Mutating a nanobody against ferrous iron transport protein A

The target is bacterial ferrous iron transport protein A: MVPLGKLRAGETAVIVDLEKGDLTLKLMEMGLLPGEKIFVDMVAPLGDPISIKIGNYLLSLRKEEANAVLVRR

The starting nanobody, numbered sequentially along its chain: QVQLVESGGGVVQPGRSLRLSCAASGSISSIALMGWYRQAPGKQRELVASINLVSGRTNYADSVKGRFTISRDNSKNTMYLQMNSLKPEDTAVYYCYALKLIYEDGKLVGVEKYWGQGTQVTVSS

Predicted complex (target, then binder):
Amino acid sequence: MVPLGKLRAGETAVIVDLEKGDLTLKLMEMGLLPGEKIFVDMVAPLGDPISIKIGNYLLSLRKEEANAVLVRR
Amino acid sequence: QVQLVESGGGVVQPGRSLRLSCAASGSISSIALMGWYRQAPGKQRELVASINLVSGRTNYADSVKGRFTISRDNSKNTMYLQMNSLKPEDTAVYYCYALKLIYEDGKLVGVEKYWGQGTQVTVSS
């Protein structure tokens, strides 16, 4: 189980958990919850931001935000 | 507070079916996720199936796709896991799970996680 921010473009993972915090509460309210399958669409050259696909939509995360999301490949 | 009570576990032969039930009671508004986790001896607890009430999606672990179906009866506040084509690898304690978003004056301020007591499922070879 690894932080989402450690993944590379093209990888798929399943959300296992989210660390508590203001940022992750917002993500949970948006539907980023355990069991959701995500696809890493793009990682910007400096490693930040990170674009992920969830279902039919794209979400852009700062690395700090992505690292609060724990996933399993 | 939310209370979760599982039922429906038992001992069955491979290839048979079981249906698990989870009754939720208490302050069940703002539950964002309901699901089933399982834990086999010596293994970590893993998500088996979930209903994401924010996105409307159901999700399944790859190991159970096509065999297990999660469903919910909103009128009874009850969630089910239909487990078909059971395998010895499905042997575990199954836990009902709920994740509730906590609001204060209309603002999201926290999250609470609730677990049932667990129900044993044994698939004997």

All structures and binding outcomes here are computed predictions, not measurements.

What does Asn59Arg/Tyr103Phe do to the starting nanobody? The candidate is far less likely to bind, by the model. Asn59 in CDR2 makes a hydrogen bond with target Glu36, and Tyr103 in CDR3 makes one with target Glu29. Phenylalanine lacks the hydroxyl and arginine is much longer than asparagine, so both bonds may be lost, though no reliable pose emerges to show this.

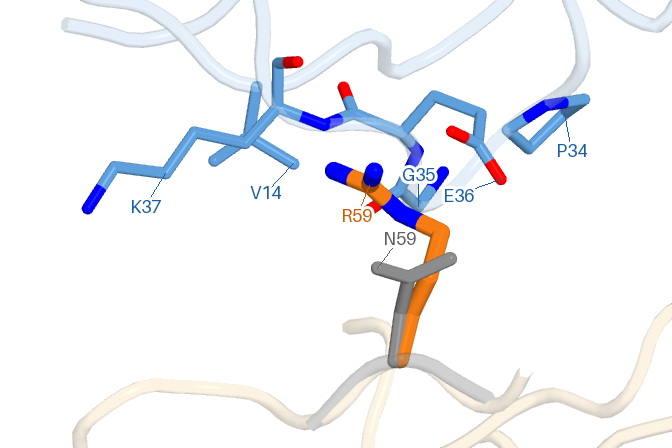
Asn59Arg overlaid on the earlier pose near target Gly35 and Glu36, with the old side chain gray, the new one orange and target residues blue. In every panel, a dashed line is a polar contact in that particular model; some don't hold up in repeat predictions, and the text doesn't count them.

How does the starting design respond to Asn52Leu/Gly110Asp? The modelled interface deteriorates sharply. Asn52 in CDR2 hydrogen-bonds to target Glu36 and the backbone of target Gly31, which a leucine side chain cannot do. Gly110 in CDR3 only grazes target Leu25, so the lost amide seems the likelier cause, although the new contacts are unknown.

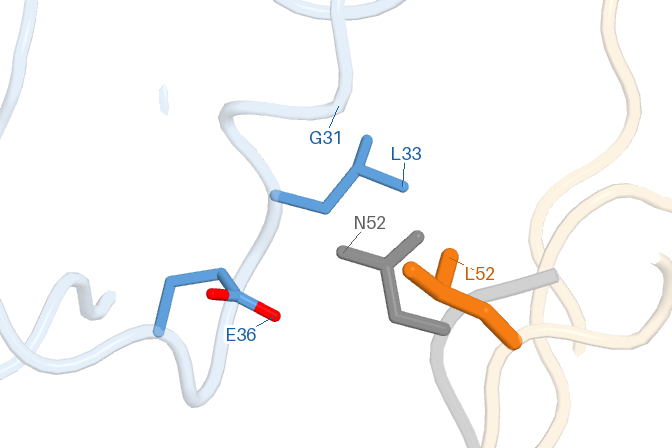
Asn52Leu overlaid on the earlier pose, beside target Gly31 and Glu36.

What follows from Leu101Trp/Leu108His, both in CDR3? This candidate is expected to be a much weaker binder. Both leucines rest against target Glu29, and Leu108 also meets target Leu25. A bulky indole or a polar imidazole may fit this helix poorly, but the model cannot place the candidate with confidence.

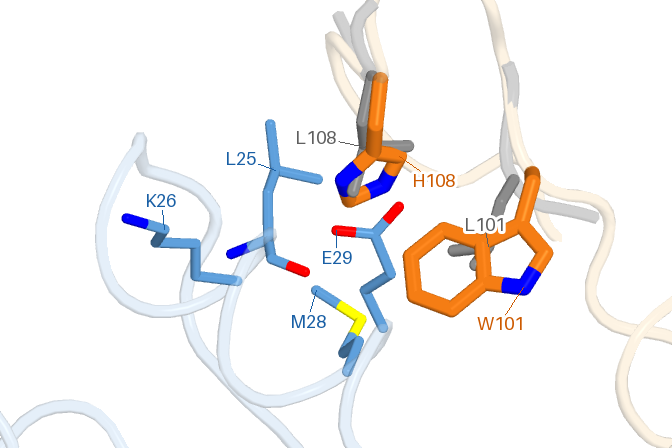
Leu101Trp/Leu108His overlaid on the earlier pose, along target Leu25 and Glu29.

How does Asn52Leu/Ser55Arg fare in CDR2? It is computed to be strongly unfavorable. Binder Ser55 lies at the edge of target Glu36, where arginine could in principle form a salt bridge. No dependable pose supports that idea, and the candidate again gives up the hydrogen-bonding amide of Asn52.

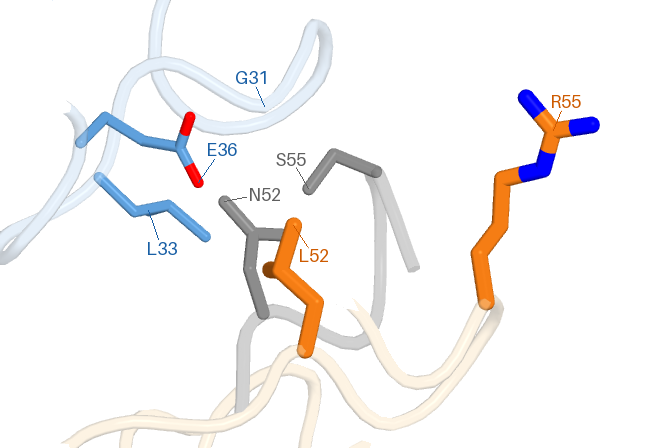
Asn52Leu/Ser55Arg overlaid on the earlier pose, near target Gly31 and Glu36.

What is the effect of Ser50Thr/Leu99Phe? The pair is predicted to be highly deleterious. Ser50 in CDR2 skims target Pro34 and Gly35, while Leu99 in CDR3 makes a hydrophobic contact with target Met28. Both replacements add volume, so crowding is plausible, although the candidate's placement is uncertain.

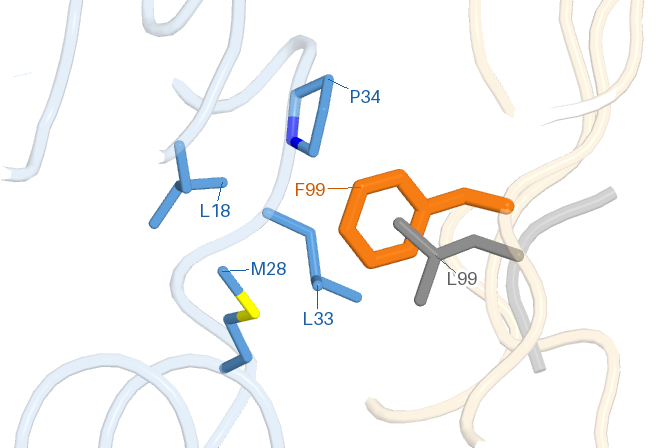
Leu99Phe among target Leu18, Met28, Leu33 and Pro34.

Where does Leu99Gln/Leu108Phe leave the binder? It is much less likely to bind, by the model. These CDR3 leucines cover the target helix, Leu99 at Met28 and Leu108 at Leu25 and Glu29. Glutamine would put a polar amide against the methionine, and phenylalanine may be too large for its site. Without a trustworthy pose, both explanations remain inferences.

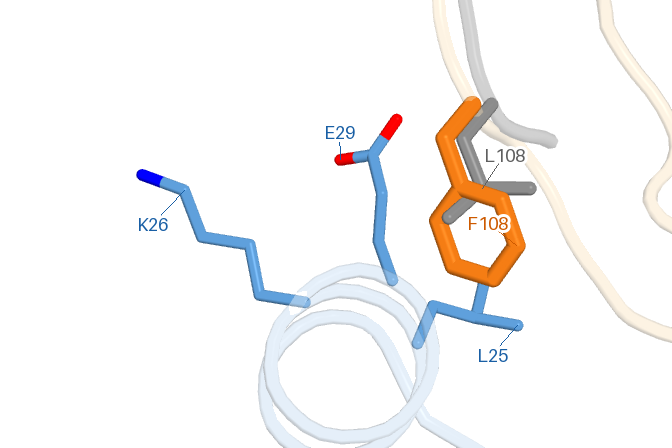
Leu108Phe overlaid on the earlier pose, next to target Leu25, Lys26 and Glu29.

What happens with Arg57Asp/Gly110Tyr? The expected result is a far weaker binder. Arg57 in CDR2 forms a salt bridge with target Glu36, and aspartate would probably turn that attraction into repulsion. Tyrosine also adds a large ring at binder position 110, near target Leu25. The model finds no convincing arrangement, and the two effects cannot be separated.

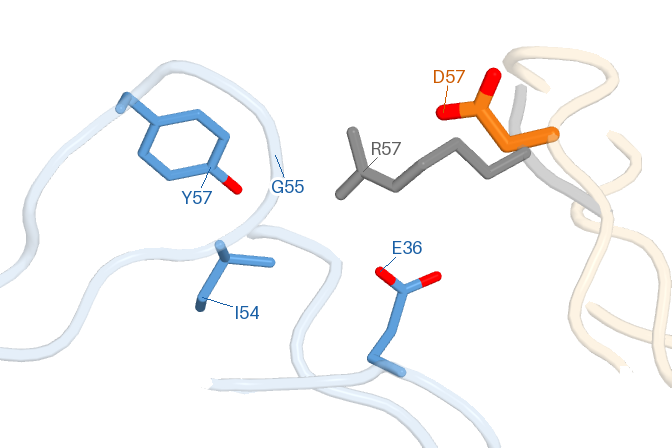
Arg57Asp overlaid on the earlier pose, near target Glu36 and Ile54.

What comes of Val54Arg/Arg57Phe, which moves an arginine within CDR2? The modelled interface deteriorates severely. Binder Val54 sits against target Gly31, a close approach that may not suit a long, charged side chain. Phenylalanine, meanwhile, cannot keep the salt bridge from Arg57 to target Glu36. The pose is too uncertain to say where the new arginine goes.

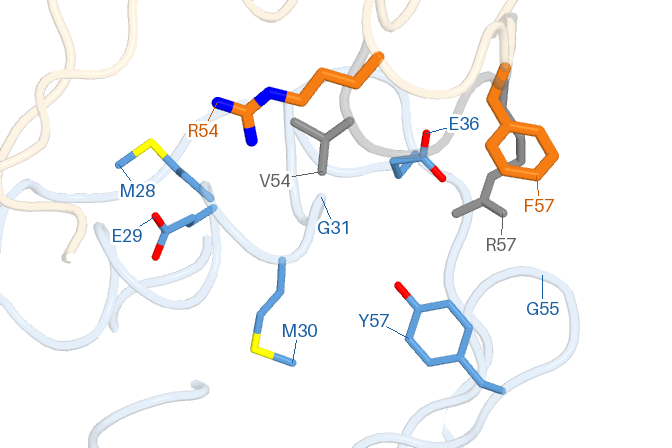
Val54Arg/Arg57Phe overlaid on the earlier pose, around target Met30, Gly31 and Glu36.

How does Asn52Leu/Gly110Phe compare with the start, still the best design so far? It too is predicted to be highly deleterious, with no well-defined complex. Phenylalanine replaces a glycine that only brushes target Leu25, while leucine removes the group that bonds to target Gly31 and Glu36. Asn52Leu has now fared badly with three different partners, which points to the asparagine, although it is never mutated alone.

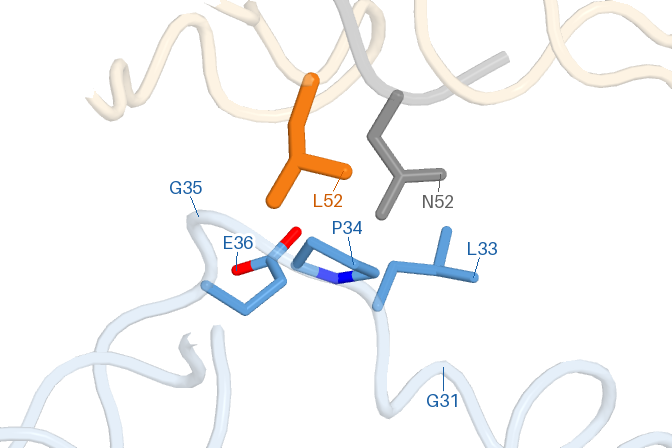
Asn52Leu facing target Gly31, Pro34 and Glu36.

What do the two aromatic rings of Leu108Tyr/Val111Phe do in CDR3? They are computed to be unfavorable. Binder Leu108 touches target Leu25 and Glu29, whereas Tyr108 hydrogen-bonds to target Asp17 and lies against Lys20, Thr24 and Met28. Binder position 111 trades target Leu25 and Met28 for Pro34, and binder Leu101 loses target Glu29. The new contacts apparently do not make up for leaving Leu25 and Glu29, even though binder Lys65 is also no longer near the like charge of target Lys37.

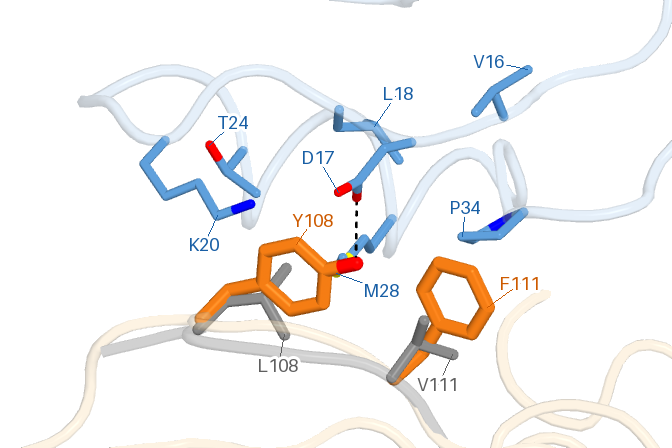
Leu108Tyr/Val111Phe with the old binder overlaid on the new pose, near target Asp17, Lys20, Met28 and Pro34.

What does Ser55Leu/Leu101Ile do to the starting design? The modelled interface improves, and this candidate becomes the best design so far. Where Ser55 in CDR2 scarcely reaches target Glu36, Leu55 packs against both Glu36 and Gly31. Ile101 in CDR3 keeps the contact with target Glu29, and binder Tyr103 gains packing on that residue too. Leucine may fill spare room beside the CDR2 hydrogen bonds, but either mutation could be responsible, and both are carried forward.

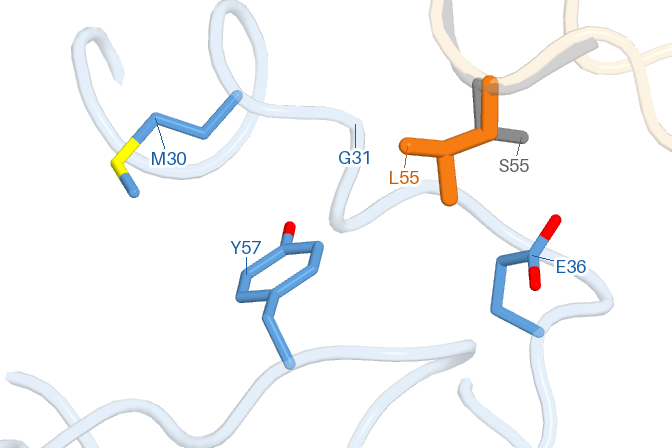
Ser55Leu beside target Gly31 and Glu36.

How does this new design take Asn52Glu/Val54Ile? By the model, binding becomes far less likely. Binder Asn52 bonds to the backbone of target Gly31 and to Glu36, and also packs against the latter, so glutamate here would probably set two negative charges side by side. Isoleucine adds a carbon where binder Val54 meets target Gly31. Repulsion seems the larger problem, though there is no reliable structure to confirm it.

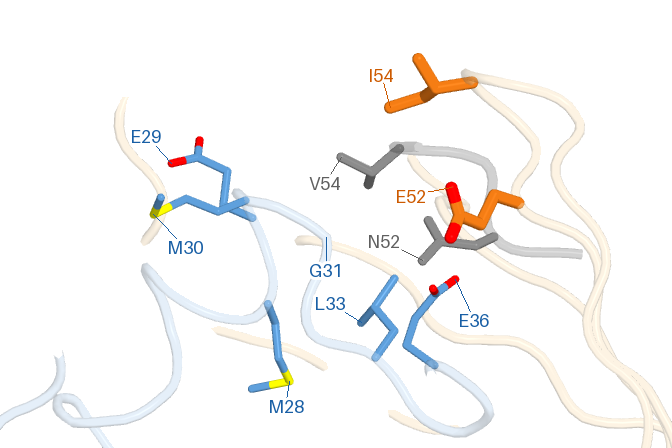
Asn52Glu/Val54Ile overlaid on the earlier pose, near target Met30, Gly31 and Glu36.

What is the result of Leu108Trp/Val111Phe? The candidate is expected to be a weaker binder than the best design so far. Binder position 108 moves from target Leu25 and Glu29 to Lys20, Thr24 and Met28. Position 111 keeps target Met28 but exchanges Leu25 for Leu18 and Pro34. The whole nanobody shifts: its Leu33 and Leu47 leave target Pro34 and its Val54 leaves target Gly31, although Arg57 gains a bond to that glycine's backbone. The rings seem to find room at the expense of packing elsewhere.

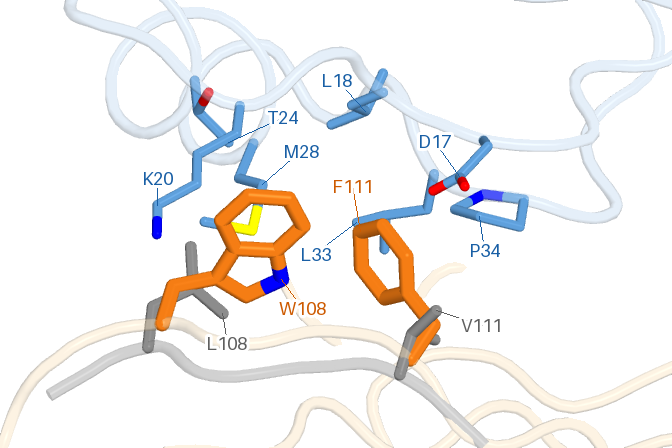
Leu108Trp/Val111Phe with the old binder overlaid on the new pose, among target Leu18, Lys20, Met28 and Pro34.

How does the binder fare with Leu33Gly/Asn52Gln? These mutations are computed to be very unfavorable. Leu33 in CDR1 rests on the target's own Leu33 and on Pro34, and glycine has no side chain to do so. Glutamine keeps the amide of binder Asn52, but its extra carbon may misalign the bonds to target Gly31 and Glu36. The model settles on no clear pose, and either change could be the cause.

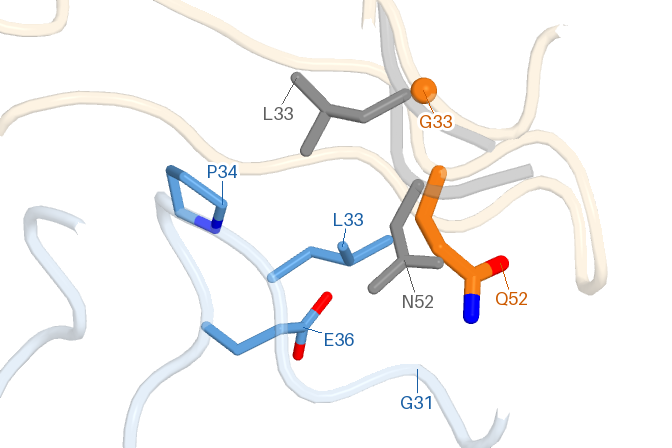
Leu33Gly/Asn52Gln overlaid on the earlier pose, by target Gly31, Leu33, Pro34 and Glu36.

What about the polar replacements Val109Thr/Val111Glu in CDR3? They are predicted to be beneficial, and both join the best design so far. Thr109 only grazes target Leu25, as valine did, and Glu111 keeps the packing on target Leu25 and Met28, presumably through its methylene groups. Binder Ile101 gains a contact with target Met28, while binder Leu99 loses one with target Leu33. No new salt bridge appears, and these small changes do not clearly explain the gain.

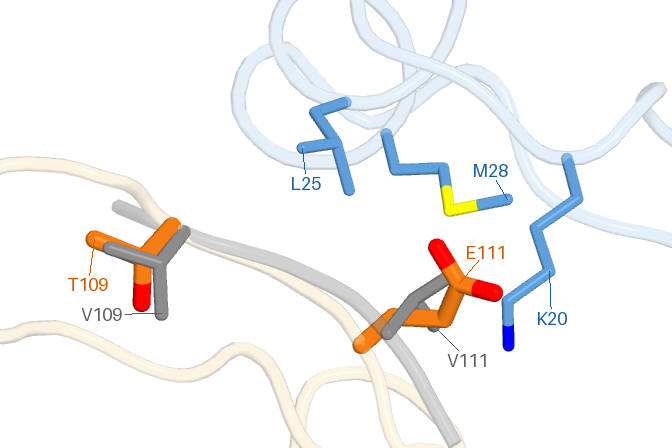
Val109Thr/Val111Glu near target Lys20, Leu25 and Met28.

What does adding Leu33Ile/Glu111Tyr to that design do? The candidate is less likely to bind, by the model. Binder Tyr111 hydrogen-bonds to target Asp17 and the backbone of Leu18, and touches Leu18, Met28 and Pro34, but gives up Leu25. Binder Ile33 keeps target Leu33 and swaps Pro34 for Glu36. The nanobody repositions, gaining hydrogen bonds through its Gln44 and Ser50, while its Asn52 loses the bond to target Gly31, its Val54 loses Met30 and its Leu47 loses Pro34. The added bonds seem not to compensate for the disturbed fit.

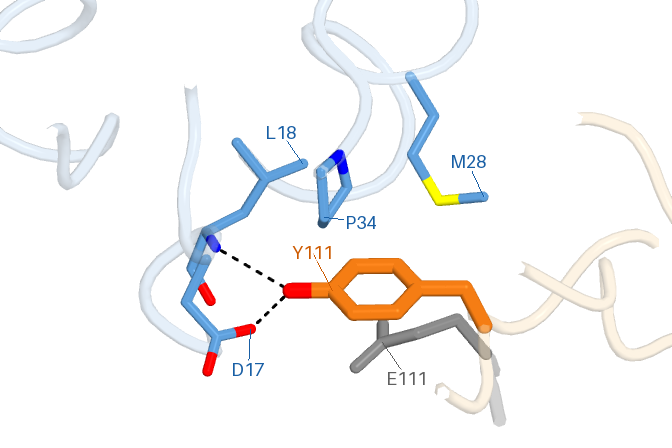
Glu111Tyr with the old binder overlaid on the new pose, beside target Asp17, Leu18, Met28 and Pro34.

The best design overall carries Ser55Leu/Leu101Ile/Val109Thr/Val111Glu and is expected to be a much stronger binder than the start: QVQLVESGGGVVQPGRSLRLSCAASGSISSIALMGWYRQAPGKQRELVASINLVLGRTNYADSVKGRFTISRDNSKNTMYLQMNSLKPEDTAVYYCYALKIIYEDGKLTGEEKYWGQGTQVTVSS

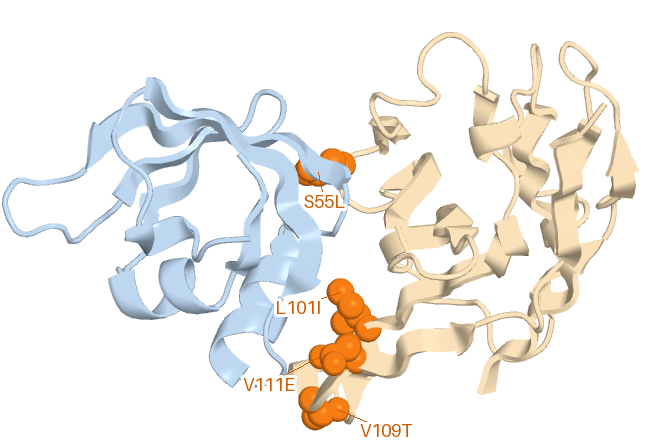
The final complex, with the target pale blue, the binder pale orange and the side chains that differ from the start as orange spheres.

For this target, the predictions favor a polar group of CDR2 residues around target Glu36: short amides at binder positions 52 and 59, the first also bonding to the backbone of target Gly31, and a positive Arg57. Beside them, aliphatic Val54 and Leu55 cover target Met30, Gly31 and Ile54, while binder Leu33 and Leu47 rest on target Pro34. Along the target helix at Leu25, Met28 and Glu29, the model prefers medium-sized aliphatic side chains at binder positions 99, 101 and 108, and accepts threonine at 109 with glutamate at 111. Binder Tyr103 supplies a hydrogen bond to target Glu29, and binder Lys113 a salt bridge to target Asp17.

The predictions disfavor candidates that replace binder Asn52, remove the charge of Arg57, or put rings at positions 99, 101, 108, 110 or 111, even when a ring makes new hydrogen bonds. Because every candidate changes two residues, these preferences for single positions remain inferences.